# Mutations in a minibinder against protein-disulfide isomerase

The target is protein-disulfide isomerase.

Target sequence: MSSKIDEAEIARLNQPVNERDHAQGQESAPVILVEYGDYECPYCGQAYPIVKSVQKNFGDKLRFIFRNFPITQAHPHAQHAAEAAEAAGVQGKFWEMHDYLYERQRELDENHLRQYASAVGLDIARFDDEMAKHIHAGRVHNDFMSGIRSGVNGTPTFYINDIRHDDSWNEETLVETIKQTIADQQRRHPITKGSKKIAGRNAQTPKRTHYRK

Starting binder sequence: KKSIDEIIGDLYAFFEKVYKENGKDFKKSMKVYKDILRNEKGWSEKAIHGYEALISHYMLYKKNQE

Predicted structure:
């Protein structure tokens, strides 16, 4: 019987982070923050500067992953914008395009997407061809379905070390959850050298990281 | 017990039935589908929104593969 104190209602990331993911931050970071996001979602636009601040706060302790979850019923440009980010990605400019898209959420029509492609230095003939042929729709689809299988039902949805963050994604709450995750990880993986594993680094951790299921 | 992929497949099949029965009108069919989930199956609004996103993505992706 699973005797862990894990809550059976906690959704976990179904698709592990892997080498194909778009990542910022070092591979050895103790915390991995995964966002399922939509470039046309206003809530994701609000979260964008918060994620930047959280990344700055934690420095090399945090690795950030972005995965596409376009809500096409509500957001007519979301799929096309996600494909534009992936087209930029195969030219080494994913994060540059990612930043342009979130910083200009009201301007995601085809002409603006091409302007951003030019601004980040893409080969425009290649970009145009790949966008017209929907070359990157399969990758966007795989991200979306991995979100569905992980329990994503809206954007933004965050996972912190594979556990879905079901609380507010304001900066204070994200920072507090990430700090607790680091503390819990150190407790679970103590590097035993004499007395180091005895440090009560995870004492007083509240059991309030999951606010509903 | 059904796997998550089997559940997804069942949801696709159910929407396809509603879709054909409502003249292949996506907006009309989605409204009918959501009303069934809410009123006959008692699903929460959060769950209904998640499946709306799934079905909308599915229909667009299928269309782009044609």
């Amino acid at each position: 019987m699973s005797s862990k104190i894990d809550e059976a209602e906690i959704a976990r990331l179904n698709q592990p982070v892997n080498e194909r993911d778009h990542a910022q931050g070092q591979e050895s970071a103790p915390v991995i923050l995964v966002e399922y996001g939509d470039y046309e979602c206003p809530y994701c636009g609000q979260a964008y500067p918060i994620v930047k601040s959280v990344q700055k706060n934690f420095g090399d302790k945090l690795r950030f992953i972005f995965r596409n979850f376009p809500i096409t019923q509500a957001h007519p440009h979301a799929q096309h914008a996600a494909e534009a980010a992936e087209a930029a990605g195969v030219q080494g400019k994913f994060w540059e395009m990612h930043d342009y898209l979130y910083e200009r959420q009201r301007e995601l029509d085809e002409n603006h997407l091409r302007q951003y492609a030019s601004a980040v230095g893409l080969d425009i003939a290649r970009f145009d061809d790949e966008m017209a042929k929907h070359i990157h729709a399969g990758r966007v689809h795989n991200d979306f379905m991995s979100g569905i299988r992980s329990g994503v039902n809206g954007t933004p949805t965050f996972y912190i070390n594979d556990i879905r963050h079901d609380d507010s994604w304001n900066e204070e709450t994200l920072v507090e959850t990430i700090k607790q995750t680091i503390a819990d990880q150190q407790r679970r993986h103590p590097i035993t050298k004499g007395s180091k594993k005895i440090a009560g680094r995870n004492a007083q951790t509240p059991k309030r990281t999951h606010y509903r299921k | 017990k059904k796997s998550i992929d089997e559940i997804i497949g069942d949801l696709y099949a159910f929407f396809e039935k509603v879709y054909k029965e409502n003249g292949k009108d996506f907006k009309k069919s989605m409204k009918v589908y959501k009303d069934i989930l809410r009123n006959e199956k008692g699903w929460s609004e959060k769950a209904i929104h998640g499946y709306e996103a799934l079905i909308s993505h599915y229909m667009l992706y299928k269309k782009n593969q044609e």

All structures and outcomes described here are computed predictions, and none comes from a measurement.

## Candidate 1: Y61N

Y61N is predicted to bind far worse than the starting design, which remains the current lead. Y61, in helix 3 of the binder, rests against target A137 and H141. Asparagine gives up this packing and forms a hydrogen bond to H141 instead. A small polar group is probably a poor substitute for the broad face of an aromatic ring on this target helix.

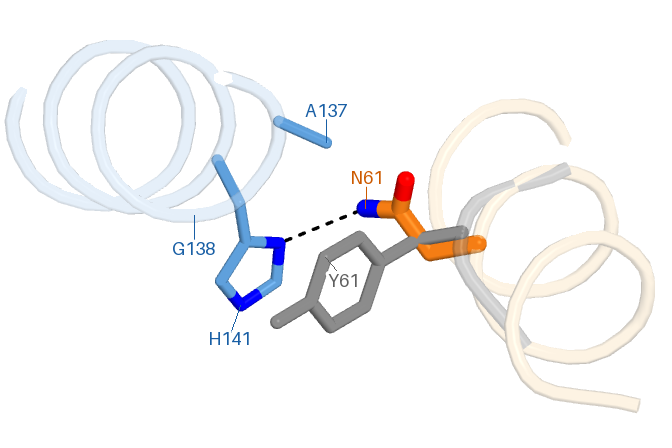
Y61N is shown with the old side chain in gray, the new one in orange, and target A137, G138 and H141 in blue. These views use one predicted model apiece and draw its polar contacts as dashes; the description keeps to bonds found in a majority of the models.

## Candidate 2: L54W

L54W underperforms the current lead in silico by a wide margin and is dropped. The helix 3 leucine sits against the hydrophobic target residues M145 and I148. With tryptophan, the binder cannot be placed reliably on the target, so its new contacts are unknown. The indole may be too bulky for a site that fits leucine.

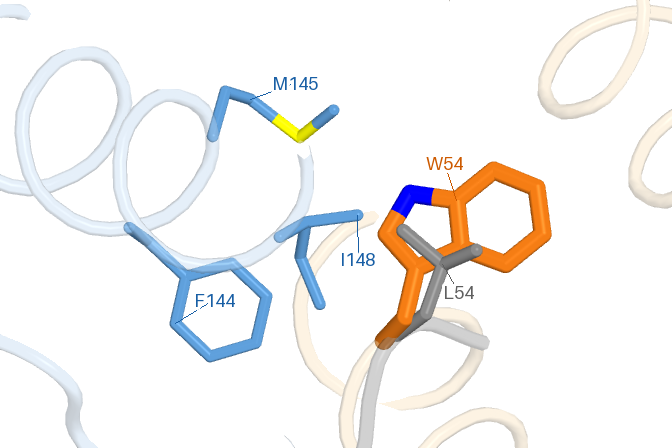
L54W is shown with target F144, M145 and I148.

## Candidate 3: D5H

With D5H, predicted binding is much worse, and the current lead stands. D5, in binder helix 1, forms a salt bridge with target R149, whereas histidine makes no lasting contact with the target. Because histidine cannot supply a negative charge to pair with the arginine, the lost salt bridge is the likely cause.

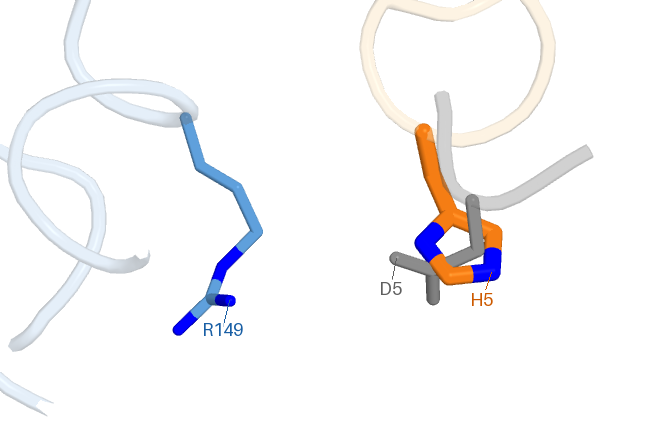
D5H is shown with target R149.

## Candidate 4: N64I

N64I outperforms the starting design in silico and becomes the current lead. The asparagine, near the end of binder helix 3, only grazes target H134. Isoleucine packs against both H134 and A137 of the target. A nonpolar side chain here plausibly extends the patch formed by binder Y61, one helical turn away.

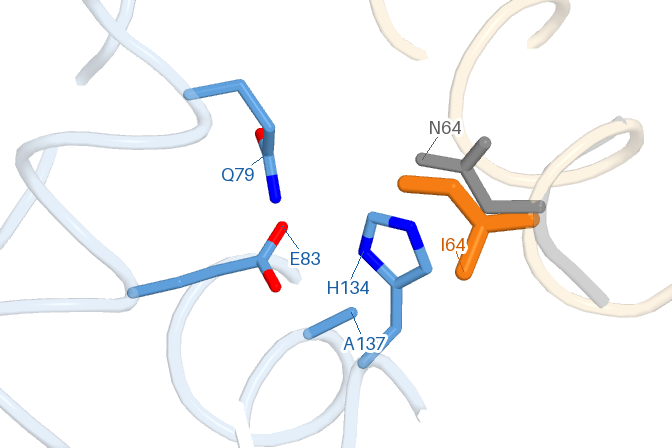
N64I is shown with target Q79, E83, H134 and A137, with the old binder superimposed on the new pose.

## Candidate 5: H49N

H49N performs about as well as the current lead in silico and is not retained. H49, in binder helix 3, makes only marginal contact with target Q73 and R212. Asparagine has no consistent partner on the target, and the binder shifts position. In this background, the light histidine contacts appear to contribute little.

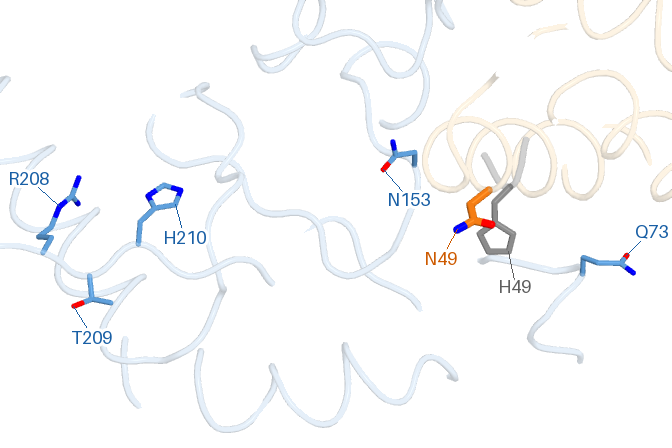
H49N is shown with target Q73, N153, R208, T209 and H210.

## Candidate 6: Y61F

Y61F leaves predicted binding essentially unchanged, so the current lead keeps its tyrosine. Both rings lie against target A137, G138 and H141, and the candidate also gains a contact between binder I7 and target K4. Taken with Y61N, this suggests that the aromatic ring matters at this helix 3 position and the hydroxyl is dispensable.

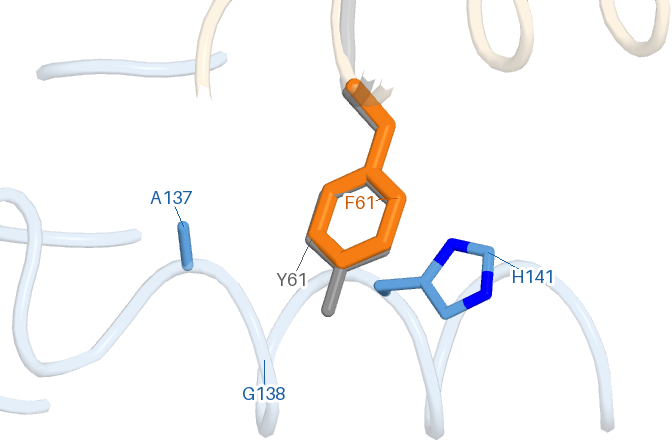
Y61F is shown with target A137, G138 and H141.

## Candidate 7: L54A

L54A is predicted to bind worse than the current lead and is discarded. Leucine reaches from helix 3 to both M145 and I148 of the target, while alanine keeps only I148 and the pose changes. Since tryptophan also fares poorly, the site seems to favor a hydrophobic side chain of intermediate size.

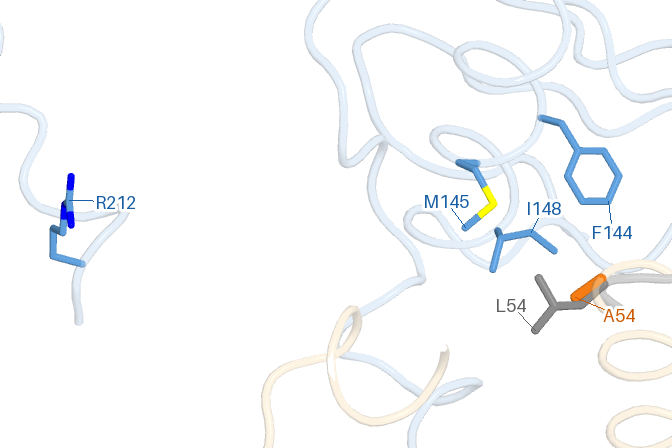
L54A is shown with target F144, M145, I148 and R212.

## Candidate 8: A53F

A53F underperforms in silico, leaving the current lead in place. The helix 3 alanine just brushes target Q73 and F144. Phenylalanine packs against target I71, N153 and G154, but the binder moves and its I8 loses contact with target I148. The larger side chain may gain its local contacts at the expense of helix 1 packing.

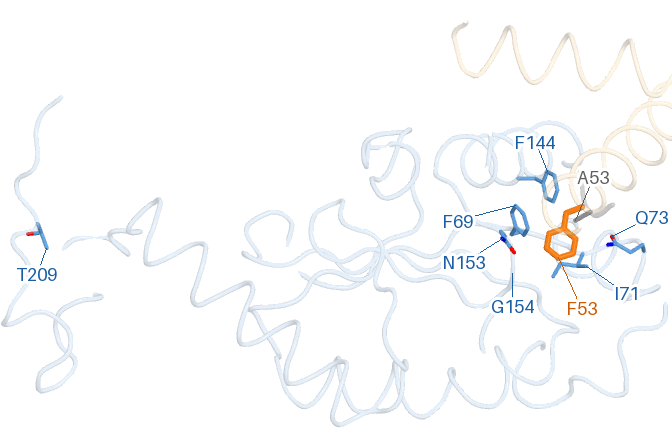
A53F is shown with target F69, I71, Q73, F144, N153 and G154.

## Candidate 9: K41S

K41S is predicted to bind better and is carried forward, making N64I/K41S the current lead. Position 41 lies in a binder loop, where neither lysine nor serine holds a contact with the target. The pose shifts, however: binder K2 and D10 gain hydrogen bonds to target S3, and binder I7 packs against target K4. The benefit is presumably indirect, and the contacts do not show how serine brings it about.

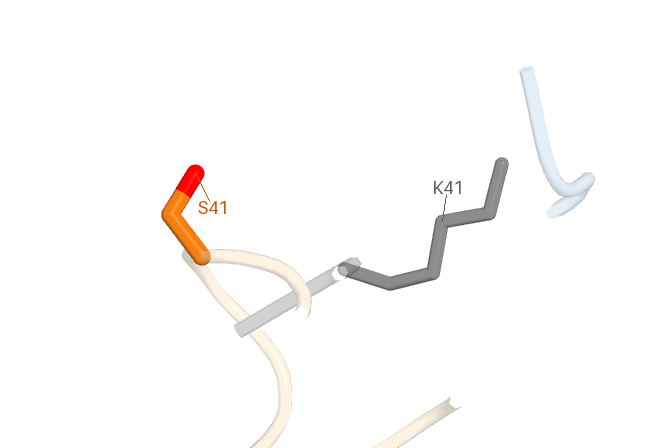
K41S is shown with the old binder superimposed on the new pose and no target residue near enough to draw.

## Candidate 10: A53I

A53I roughly matches the current lead in silico and is not adopted. Isoleucine replaces alanine's glancing contacts with packing from helix 3 against target F69, I71 and F144. Elsewhere, binder K2 loses its hydrogen bond to target S3, binder G42 its backbone hydrogen bond to target K4, and binder K46 its packing against target N153. These losses may cancel the hydrophobic gain.

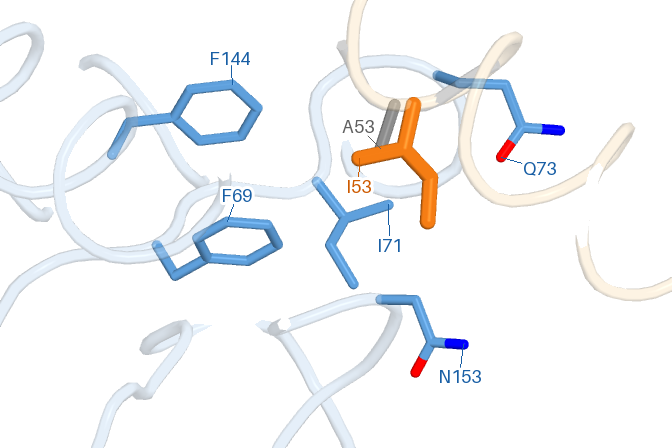
A53I is shown with target F69, I71, Q73, F144 and N153.

## Candidate 11: I4E

I4E greatly underperforms the current lead in silico and is rejected. Binder I4, in helix 1, packs against target I10 and R149, whereas glutamate scarcely reaches R149 despite its complementary charge. The binder repositions, bringing its Y58 against target H141 and M145 while its K2 and I7 lose their contacts in the target's S3–K4 segment. Position 4 probably needs a nonpolar surface to cover the target isoleucine and the aliphatic part of the arginine.

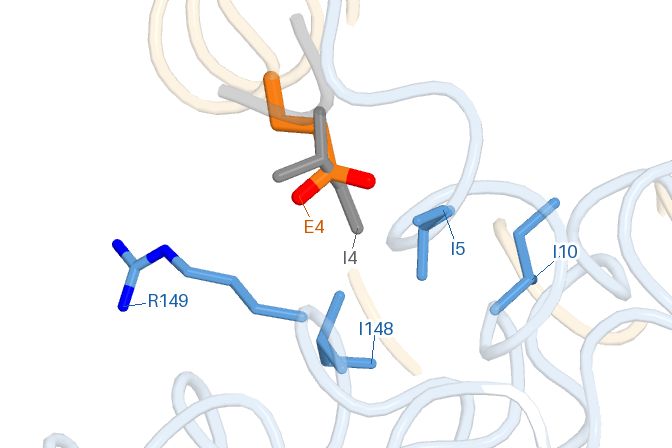
I4E is shown with target I5, I10, I148 and R149.

## Candidate 12: E52M

With E52M, the binder is predicted to bind better, and N64I/K41S/E52M becomes the current lead. The helix 3 glutamate packs against target Q73, which methionine only skims, so the gains appear at neighboring positions. Binder H49 now packs against target I71 and hydrogen bonds to the backbone of target N153, and binder S56 gains a hydrogen bond to target T72. Binder K2 and I7 lose their contacts in the target's S3–K4 segment. Replacing the charged side chain may let helix 3 settle more favorably against the target loops.

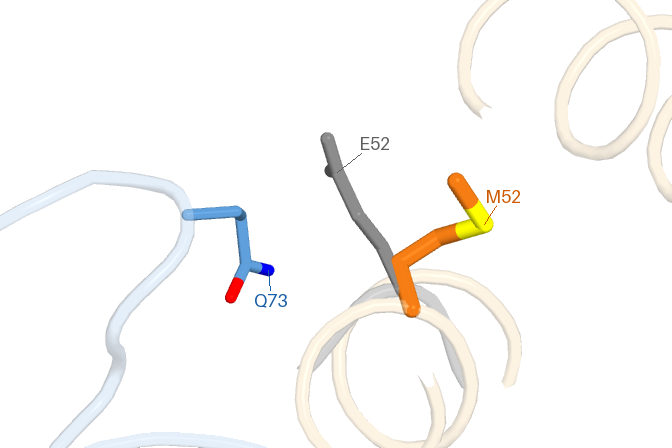
E52M is shown with target Q73.

## Candidate 13: A53M

A53M underperforms the current lead in silico and is not kept. Alanine lightly touches target I71, Q73 and F144, while methionine extends from helix 3 to pack against target F69, I71 and N153. New backbone hydrogen bonds link binder K46 and G50 to target N153, and binder H57 to target T72. Binder H49, however, loses both its packing against target I71 and its hydrogen bond to the N153 backbone. Methionine seems to compete with H49 for the same surface without making up for it.

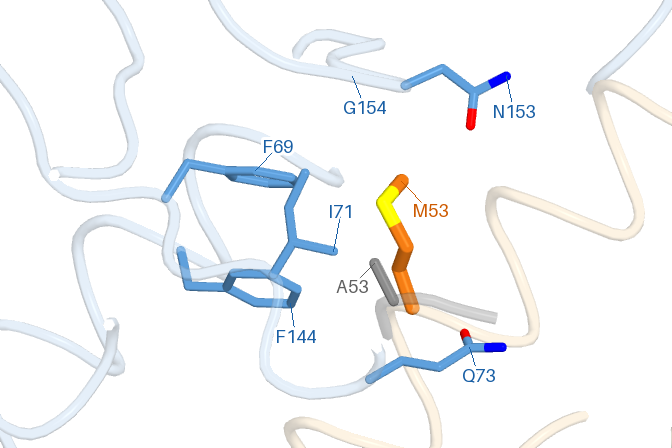
A53M is shown with target F69, I71, Q73, F144, N153 and G154.

## Candidate 14: A53I

A53I, now in the background containing M52, is predicted to bind worse than the current lead, so alanine stays. Isoleucine again meets target F69, I71 and F144, and binder I64 gains contact with target Q79. As with A53M, binder H49 loses its hold on target I71 and N153. Those H49 interactions are absent before E52M, which may explain why the same mutation is neutral in candidate 10 but costly here.

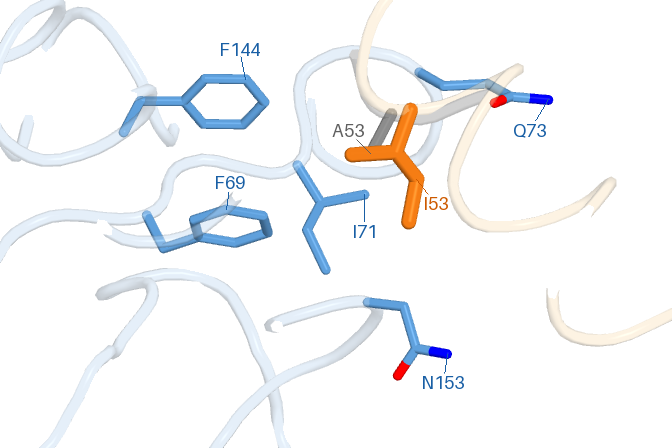
A53I is shown among target F69, I71, Q73, F144 and N153.

## Candidate 15: L11R

Predicted binding is worse with L11R, and the current lead is unchanged. Neither leucine nor arginine at this helix 1 position makes a persistent target contact, so the interface does not explain the result. One possibility is that leucine supports the binder's own fold in a way that a charged side chain cannot.

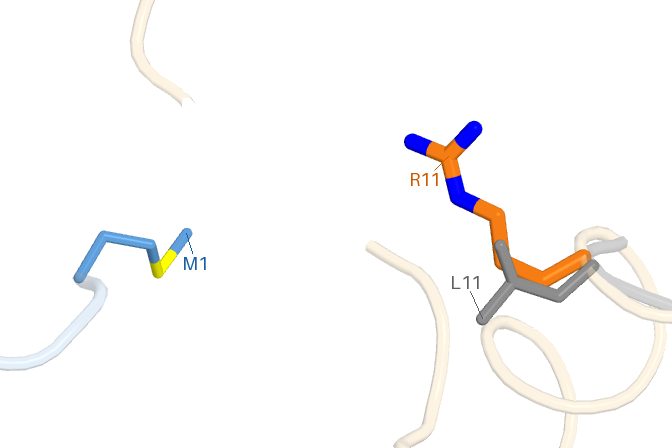
L11R is shown with target M1.

## Candidate 16: K46E

K46E is on a par with the current lead in silico and is not carried forward. Lysine and glutamate at this helix 3 position both make only faint contact with target N153. Tolerance of a charge reversal suggests that the side chain has no important electrostatic role in this pose.

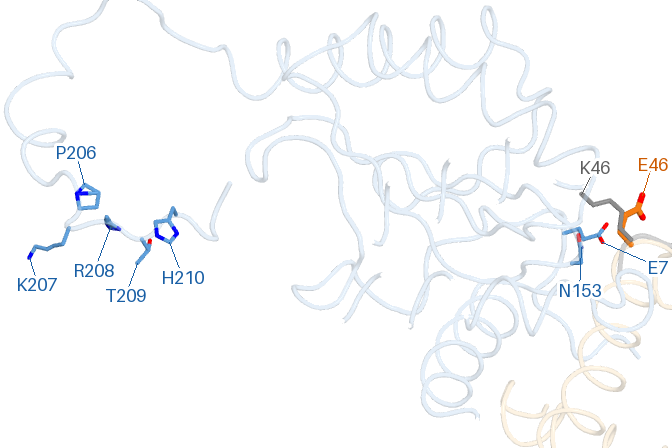
K46E is shown with target E7, N153 and P206 through H210.

## Candidate 17: Y51A

Y51A is predicted to bind about as well as the current lead, which retains Y51. The helix 3 tyrosine lies against target I5, and alanine loses that contact without forming another. Unlike the ring at binder position 61, this one appears to add little to the interface.

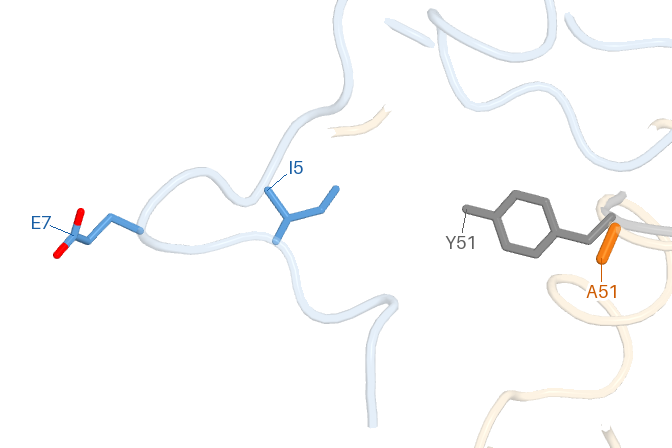
Y51A is shown with target I5 and E7.

## Candidate 18: I64L

I64L makes no appreciable difference in silico, and the current lead keeps isoleucine. Isoleucine packs against target H134 and A137, while leucine keeps H134 and exchanges A137 for target Q79. The end of binder helix 3 seems to accept either branching pattern in an aliphatic side chain of this size.

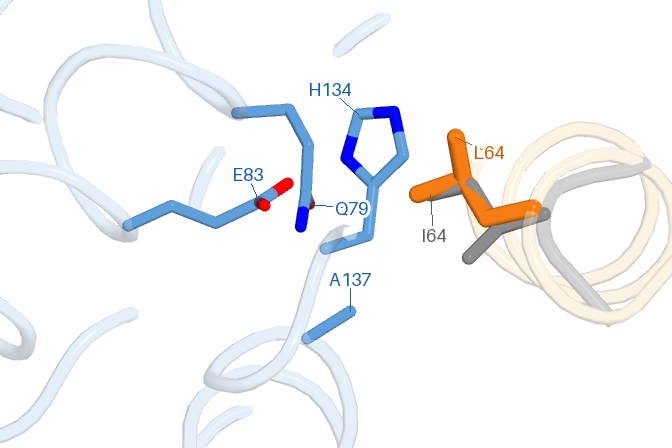
I64L is shown with target Q79, E83, H134 and A137.

## Final design: K41S/E52M/N64I

The best design overall is candidate 12, which carries K41S/E52M/N64I. It is predicted to bind far better than the starting design, and its interface is modelled with confidence.

Final binder sequence: KKSIDEIIGDLYAFFEKVYKENGKDFKKSMKVYKDILRNESGWSEKAIHGYMALISHYMLYKKIQE

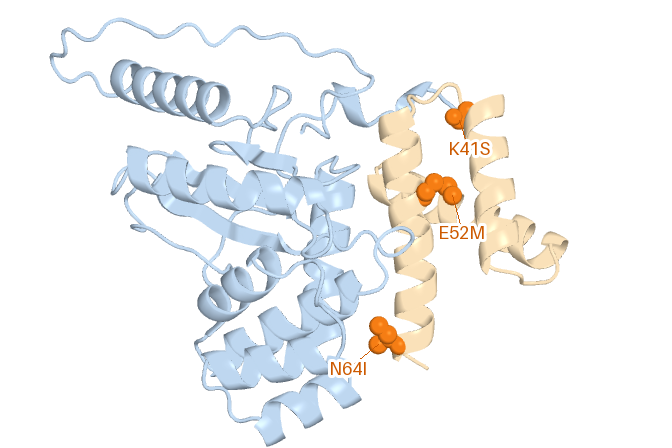
The final complex is shown with the target in pale blue, the binder in pale orange, and the K41S/E52M/N64I side chains as orange spheres.

## What the predictions favor against this target

The predictions favor a binder whose helix 3 presents a largely nonpolar face to the target surface from H134 to I148. They call for a medium-sized hydrophobic residue at binder position 54 against target M145 and I148, an aromatic ring at 61 against target A137, G138 and H141, and isoleucine or leucine at 64 beside target H134. In helix 1, they favor a hydrophobic residue at 4 and an acidic one at 5, both engaging target R149.

Along the target loops, the preferred combination is methionine at binder position 52 and alanine at 53, with binder H49 reaching target I71 and N153 and binder S56 bonding to target T72 and Q73. Serine at 41 and leucine at 11 are also favored, although neither has a stable target partner. Other modelled contacts include binder I8 with target M145 and I148, binder H57 with target H141 and F144, and binder L60 with target T72 and Q79. These positions, like S56, are not tested by mutation.

The substitutions to avoid are those that put a charge at binder position 4 or 11, remove the acid at 5, make 54 much larger or smaller, or replace the ring at 61 with a small polar group. Larger residues at 53 add local contacts but cost others, and are neutral at best. Binder positions 46 and 51 appear more permissive, accepting glutamate and alanine, respectively, with little change in predicted binding.